# Designing a nanobody against the StkP PASTA domain

The target is a PASTA domain of StkP, a serine/threonine-protein kinase from Streptococcus pneumoniae.

Target sequence: GKQSFQISNYVGRKSSDVIAELKEKKVPDNLIKIEEEESNESEAGTVLKQSLPEGTTYDLSKATQIVLTVAK

Starting nanobody, numbered sequentially rather than by an antibody scheme: QVQLVESGGGMVQPGGSLRLSCAASGFTLGDYWMSWVRRAPGKGPEWVSDIFSSSGKTYYADSVKGRFTISRDNAKNTLYLQMNSLKPEDTALYYCVKQPVYGEDASASWGQGTQVTVSS

In silico complex, binder last:
């Protein structure tokens, strides 16, 4: 199996879909962190920000946390 | 338009220190998640560190924890990476990255990079 993948642009996507994608890519559940933020301009559940920039390599052999900021 | 200009790279011996700067223009740096990302020869881009916009909370890759410090100066609209105890493995082109925010730019903005070479 693959030991790495490139981080995609998750901003604007439903957090449930992004989490499912990350789990399918074998990111451990305990490394996916959700932080909530109030937003007047986006539907609840929308990813507003991501900690790892699009295009960076996620190495599955490392315990790198992925933080998603999600609209509530 | 967004511009990010990195500086402060150079050649240093193992154990040395460097301070990288990223001068930002076209946006208020303190309003965004900002990152340092590095690309070693023959490898893909590796995330190094974040500073979160409102909280100022910082995050680090395990490989640099305790050695690198991300910070910002909002009055100068500048992001910094203090790198101590440098190792040959830190040799890379270091990029400053502005993260996207929903309802604004849909993709990240990258600077041109500044080269850090750690060699005895």
């Amino acid at each position: 199996g693959k030991q790495s993948f490139q981080i995609s642009n998750y901003v604007g996507r439903k957090s449930s879909d992004v989490i499912a994608e990350l789990k399918e890519k074998k990111v451990p559940d305990n490394l996916i962190k959700i932080e909530e933020e109030e937003s007047n301009e986006s539907e609840a559940g929308t990813v507003l920000k991501q900690s790892l920039p699009e295009g960076t390599t996620y190495d599955l052999s490392k315990a790198t946390q992925i933080v998603l900021t999600v609209a509530k | 338009q967004v511009q990010l200009v990195e500086s402060g790279g150079g050649m240093v011996q193992p154990g040395g220190s460097l301070r990288l700067s990223c001068a930002a223009s076209g946006f208020t740096l303190g309003d965004y998640w900002m990152s340092w990302v590095r690309r070693a020869p023959g490898k893909g881009p590796e995330w190094v560190s974040d500073i979160f916009s409102s909280s100022g909370k910082t995050y680090y890759a395990d490989s640099v924890k305790g050695r690198f410090t991300i910070s910002r100066d909002n009055a100068k609209n500048t992001l910094y990476l203090q790198m101590n105890s440098l190792k040959p493995e830190d040799t890379a082109l270091y990029y400053c990255v502005k993260q996207p925010v929903y309802g604004e730019d849909a993709s990240a903005s990258w600077g041109q990079g500044t080269q850090v070479t750690v060699s005895s």

Every structure and every effect on binding described here is a computer prediction, not a measurement.

## CDR3 position 108

The first candidate makes the change A108->S in the binder's CDR3. The starting design cannot be placed reliably on the target, so the alanine's contacts are unknown. What happens to binding in this variant?

Result: It likely goes up. The binder now settles into a defined position, with S108 just grazing target P53 and E54. A hydroxyl may suit the neighbourhood of a glutamate better than a methyl does, though such light contact explains little. This candidate becomes the template, the design on which further changes are made.

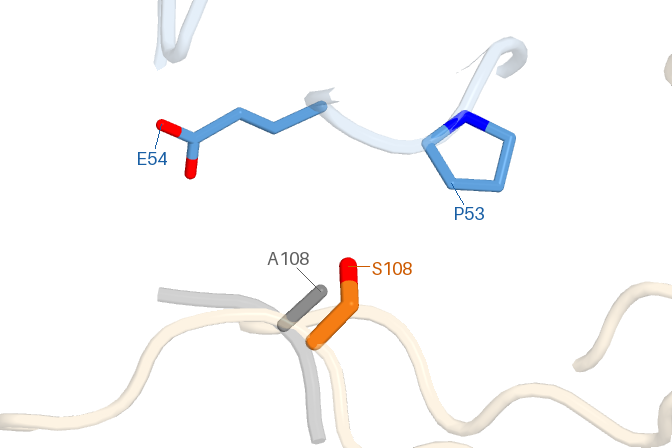
A108->S beside target P53 and E54, with the old side chain in gray, the new one in orange and target residues in blue. The close-ups each come from a single predicted structure, whose polar contacts are dashed; the text goes by what most predictions agree on, which may be fewer bonds.

## CDR1 and CDR2

In CDR2, binder S53 hydrogen-bonds to target K49. How does S53->D affect recognition of the target?

Result: Predicted recognition looks essentially the same. D53 forms a salt bridge with K49, and binder P45, W47 and F52 gain contacts with target T57, T56 and S51, respectively. However, binder Y59 loses its hydrogen bond to target E35, so gains and losses may cancel. The template keeps S53.

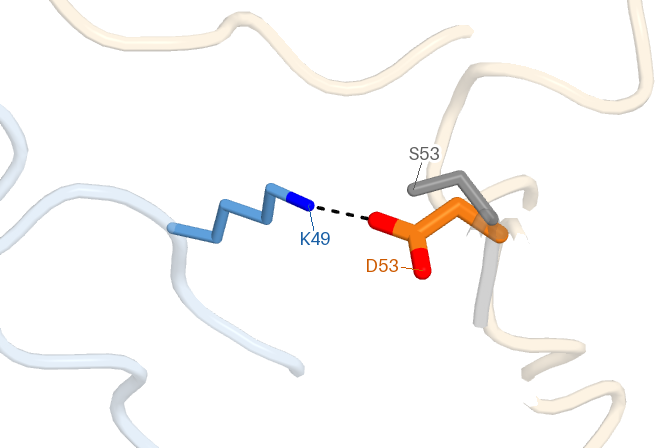
S53->D shown with target K49.

Binder W33, in CDR1, lies against target K49, Q50, S51 and V67, while S108 brushes target P53 and E54. What does W33->Y/S108->A do to the strength of the complex?

Result: It is predicted to weaken it. No dependable arrangement of the two proteins emerges. The candidate shrinks the ring at 33 and also undoes the helpful serine, so neither change can be blamed alone. Both are dropped.

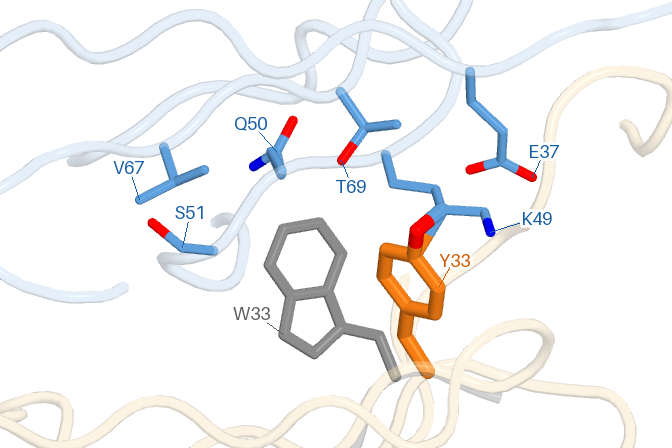
W33->Y among target residues including K49, Q50, S51 and V67.

W33->Q replaces that same tryptophan, resting on target K49 through S51 and V67, with a flexible, neutral amide. Is binding worse or better?

Result: Far worse, by prediction. The binder again has no well-defined position. Glutamine plausibly gives up the ring's broad packing surface without offering anything in return, such as a charge to complement target K49. The template keeps W33.

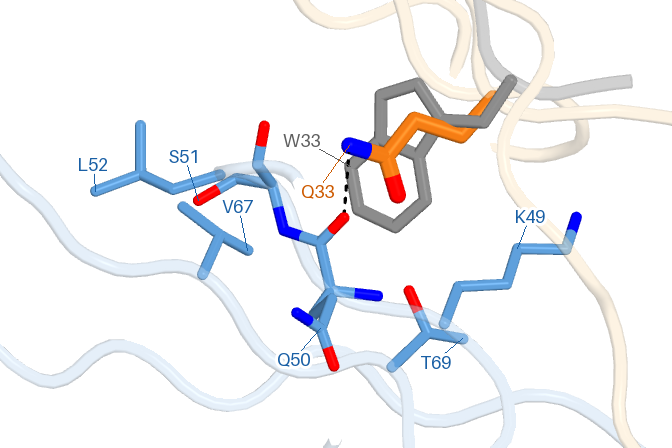
W33->Q with target K49, Q50, S51, L52, V67 and T69.

Back in CDR2, binder F52 rests against target V67. Will F52->L let the binder engage the target more strongly?

Result: No, it is expected to bind about as strongly. L52 no longer reaches V67 and only skims target E35. That suggests the ring's contact with V67 is dispensable in this template. With nothing gained, F52 stays.

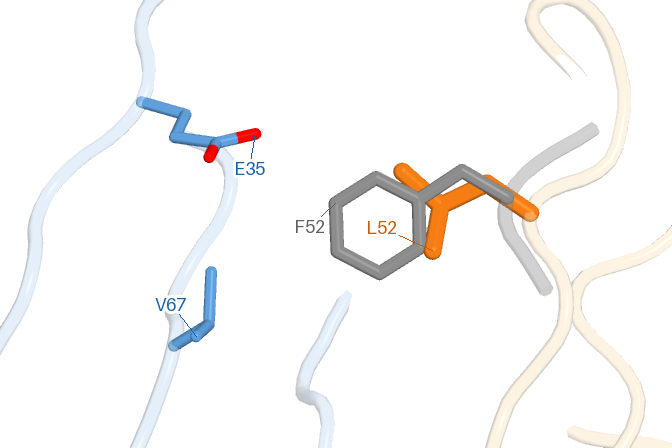
F52->L alongside target E35 and V67.

Binder D50 sits against target S51. D50->M swaps its short, charged side chain for a longer, hydrophobic one. What happens to binding?

Result: It likely goes down. The complex becomes too uncertain for its contacts to be read. Methionine may be too long or too greasy for a spot beside a small polar serine. D50 is retained.

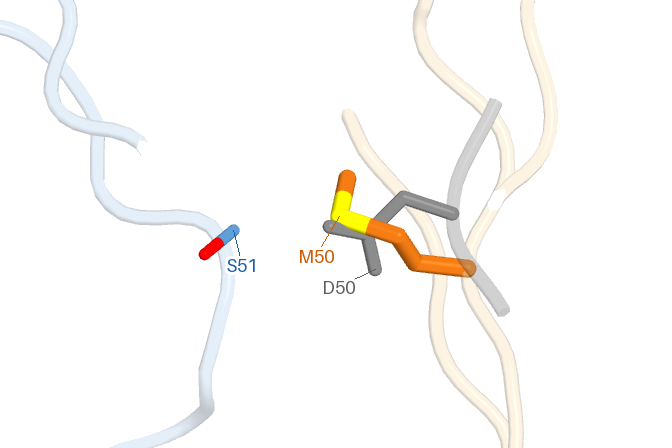
D50->M next to target S51.

Binder S55, also in CDR2, makes no lasting contact with the target. S55->T adds a methyl group. What is the effect on recognition?

Result: Predicted recognition suffers badly, and the binder can no longer be placed with any certainty. Contacts do not explain this. One possibility is that threonine, which branches close to the backbone, disturbs the shape of the loop. The template keeps S55.

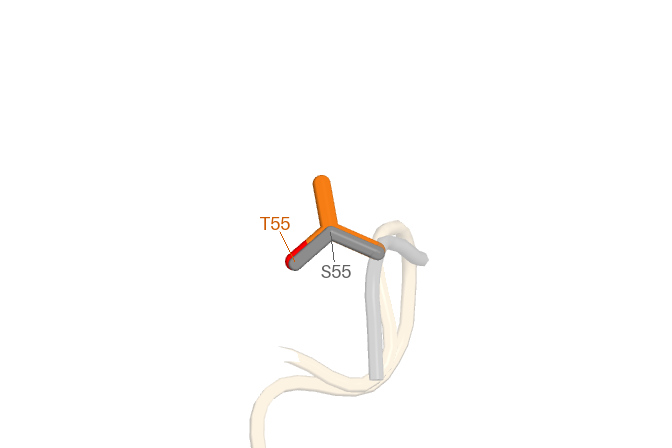
S55->T with the old binder laid onto the new pose and no target residue near enough to draw.

## CDR1 and CDR3

Binder W33 covers target K49, Q50, S51 and V67. In CDR3, Q99 hydrogen-bonds to the backbone of target Q50 and S51 and leans on P53. What does W33->D/Q99->L do to the strength of the complex?

Result: It greatly strengthens the modelled complex. D33 forms a salt bridge with target K49, and L99 nestles against target S51 and P53. Elsewhere, binder F52 meets target S51, binder S54 hydrogen-bonds to target E37, and the backbone of S108 bonds to target E54.

A likely reading is that each side chain matches its neighbour: an acid faces a lysine, and a hydrocarbon faces a proline ring. Neither change is tested alone, so the credit belongs to the pair. Both enter the template.

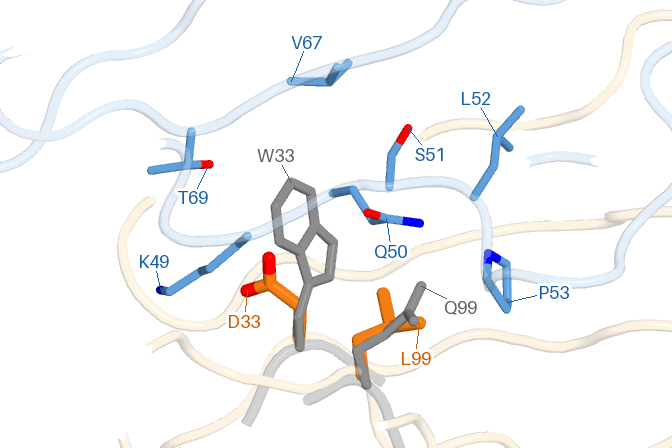
W33->D/Q99->L with target residues including K49, Q50, S51 and P53.

Further along CDR3, binder A106 hydrogen-bonds through its backbone to target N9. Is binding worse or better with A106->S?

Result: Slightly better in the prediction. S106 makes the same backbone bond, so the contacts do not account for the gain. A small polar side chain may simply sit more comfortably in this loop. S106 is carried forward.

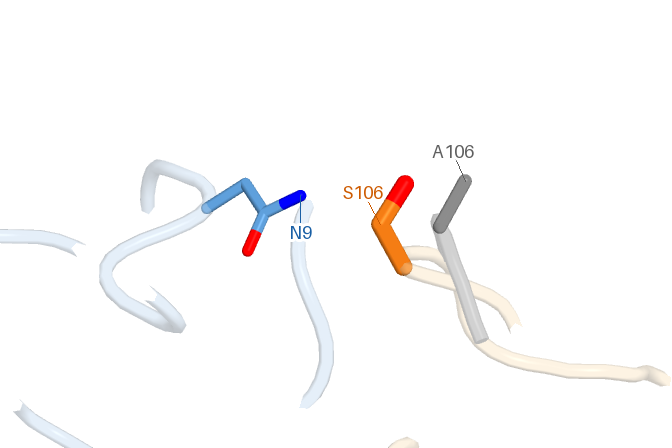
A106->S beside target N9.

Binder E104 has no consistent partner on the target. Will E104->S, which shortens the side chain and removes its charge, let the binder engage more strongly?

Result: Yes, stronger binding is predicted. S104 has no regular partner either, but binder P100 now packs against target V11 and Q50, and framework W110 against target P53. The effect appears indirect, perhaps because CDR3 settles closer without the glutamate. S104 joins the template.

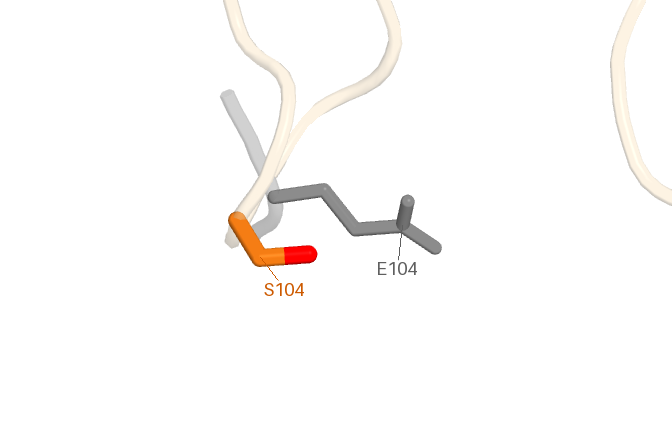
E104->S, with no target residue close enough to be shown.

Binder S106 holds target N9 through its backbone, and S106->G removes its side chain altogether. What happens to binding in this variant?

Result: It likely stays put. G106 keeps the bond to N9, although binder P100 loses touch with target Q50. The serine hydroxyl is evidently not essential, as one might expect for a backbone contact. The template keeps S106.

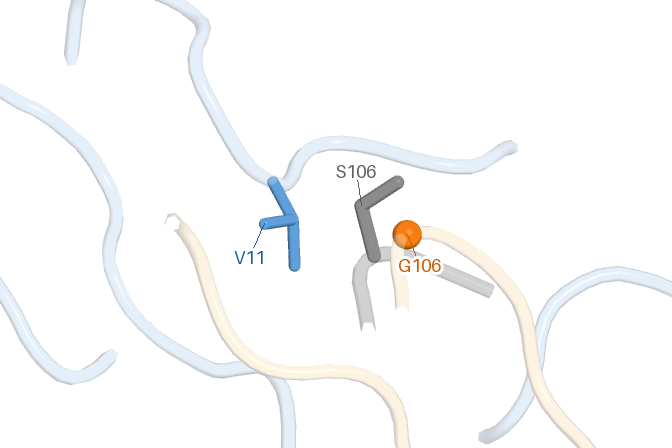
S106->G shown with target V11.

In the current template, binder S108 hydrogen-bonds to target E54 through both backbone and side chain. How does S108->A, on its own, affect recognition?

Result: Recognition is predicted to suffer. A108 has no persistent contact with the target. Binder P100 comes away from target V11 and Q50, and binder W110 from target P53, while binder F52 picks up a contact with target E35. The hydroxyl probably helps anchor CDR3 so that nearby residues can pack, which agrees with the earlier gain from A108->S. S108 stays.

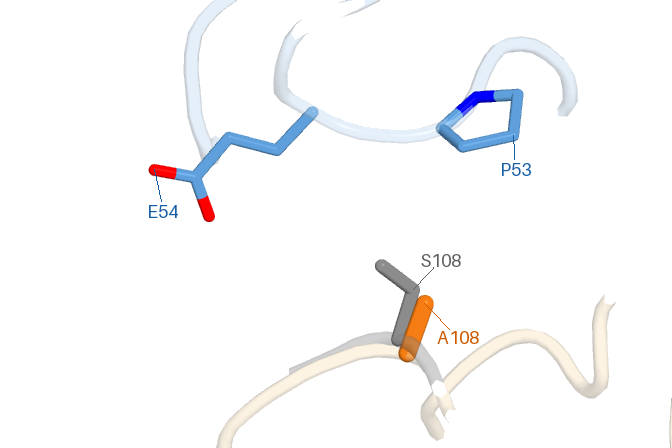
S108->A beside target P53 and E54.

## CDR2 beside target K33 and E35

Binder K57 forms a salt bridge with target E35 but also lies near the like charge of target K33. What does K57->R do to the strength of the complex?

Result: Nothing notable is predicted. R57 has the same salt bridge and the same positive neighbour, so the balance of attraction and repulsion presumably holds. K57 remains.

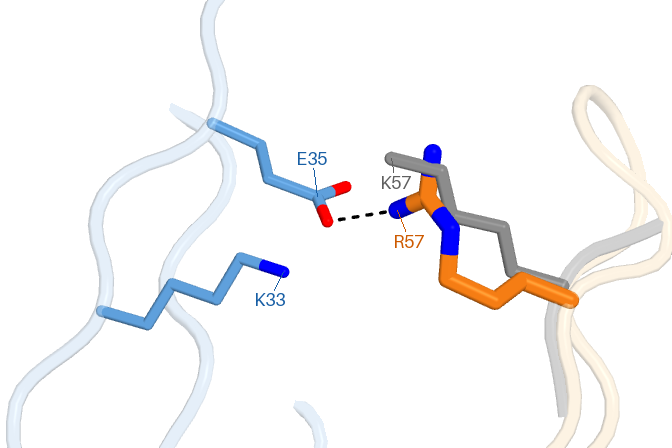
K57->R with target K33 and E35.

Nearby, binder Y59 hydrogen-bonds to target E35. Is binding worse or better with Y59->K?

Result: Neither; computed binding is about unchanged. K59 hydrogen-bonds to target Q65 and lies against V67, but also approaches the positive charge of target K33. Binder F52 loses its contact with V67, and binder K57 its salt bridge with E35. The new interactions seem only to replace the old, and the template keeps Y59.

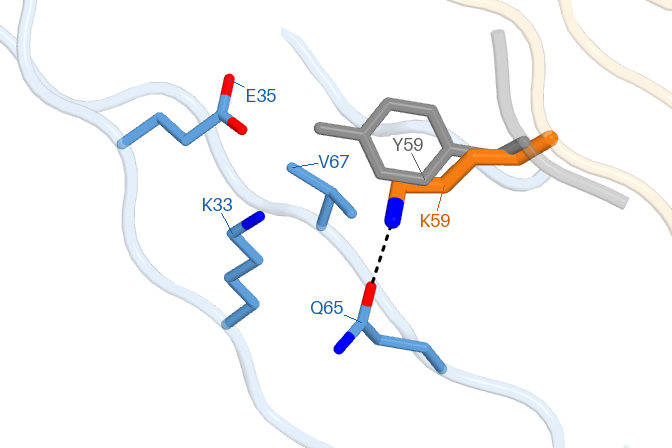
Y59->K among target K33, E35, Q65 and V67.

## CDR3 beside target N9 and V11

S106->L puts a bulky hydrophobic side chain where the binder's serine makes its backbone bond to target N9. Will it let the binder engage more strongly?

Result: No, it is expected to bind less strongly. The bond to N9 survives, but binder P100 loses its packing against target V11 and Q50, and binder S108 loses its backbone bond to target E54. Since alanine, serine and glycine are all accommodated here, leucine's bulk probably displaces the loop. The change is dropped.

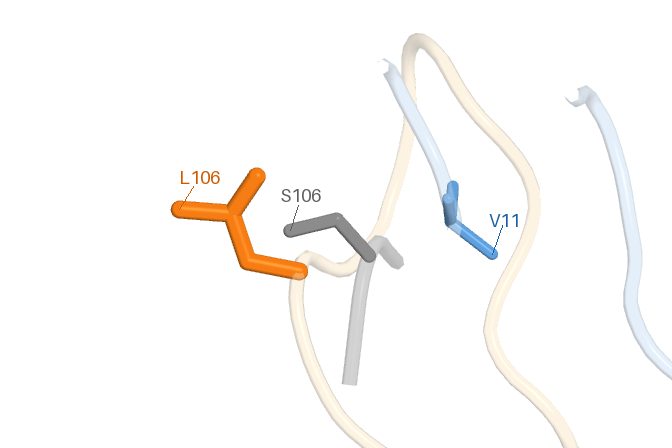
S106->L near target V11.

## The whole interface

The best design carries W33->D/Q99->L/E104->S/A106->S/A108->S. It is predicted to bind far better than the starting nanobody, and its interface is modelled with confidence.

Final sequence: QVQLVESGGGMVQPGGSLRLSCAASGFTLGDYDMSWVRRAPGKGPEWVSDIFSSSGKTYYADSVKGRFTISRDNAKNTLYLQMNSLKPEDTALYYCVKLPVYGSDSSSSWGQGTQVTVSS

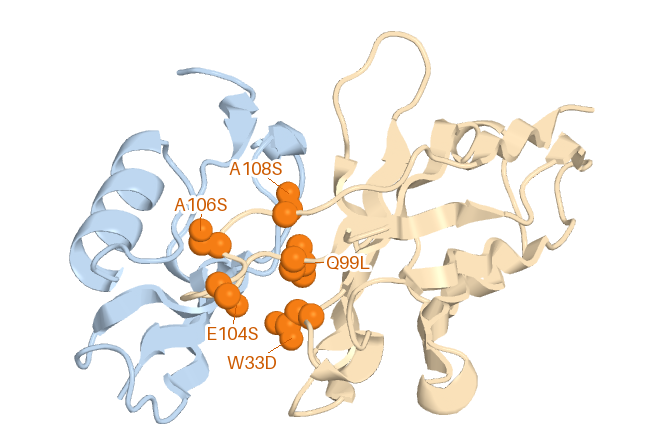
The final complex, with the target in pale blue, the binder in pale orange and side chains that differ from the start as orange spheres.

The predictions favor a binder that surrounds target P53 with hydrophobic side chains: V97 and L99 from CDR3, and V37 and W110 from the framework. Binder P100 and V101 extend the packing to target V11, Q50 and K49. Binder Y102 lies across target V11, G12, E41, S42, T46 and L48, and pairs its backbone with that of L48. In the framework, P45 bonds to the backbone of target T57, E46 forms a salt bridge with target K62, and W47 rests on target L52 and T64. Apart from 99, these positions are not varied, so their roles rest on the modelled structure alone.

Around that packing, the predictions favor an aspartate at binder position 33 facing target K49, together with leucine at 99. They also favor serine at 108 to hold target E54, serine over glutamate at 104, and a small residue at 106. CDR2 supplies polar contacts to target E35 and E37, and accepts the changes tried at 52, 53, 57 and 59 without clear gain, even when one adds a salt bridge.

The changes to avoid in the binder, by the same predictions, are glutamine at 33, methionine at 50, threonine at 55, leucine at 106 and alanine at 108. Positions 55 and 104 suggest that loop residues deserve care even when they make no lasting contact with the target.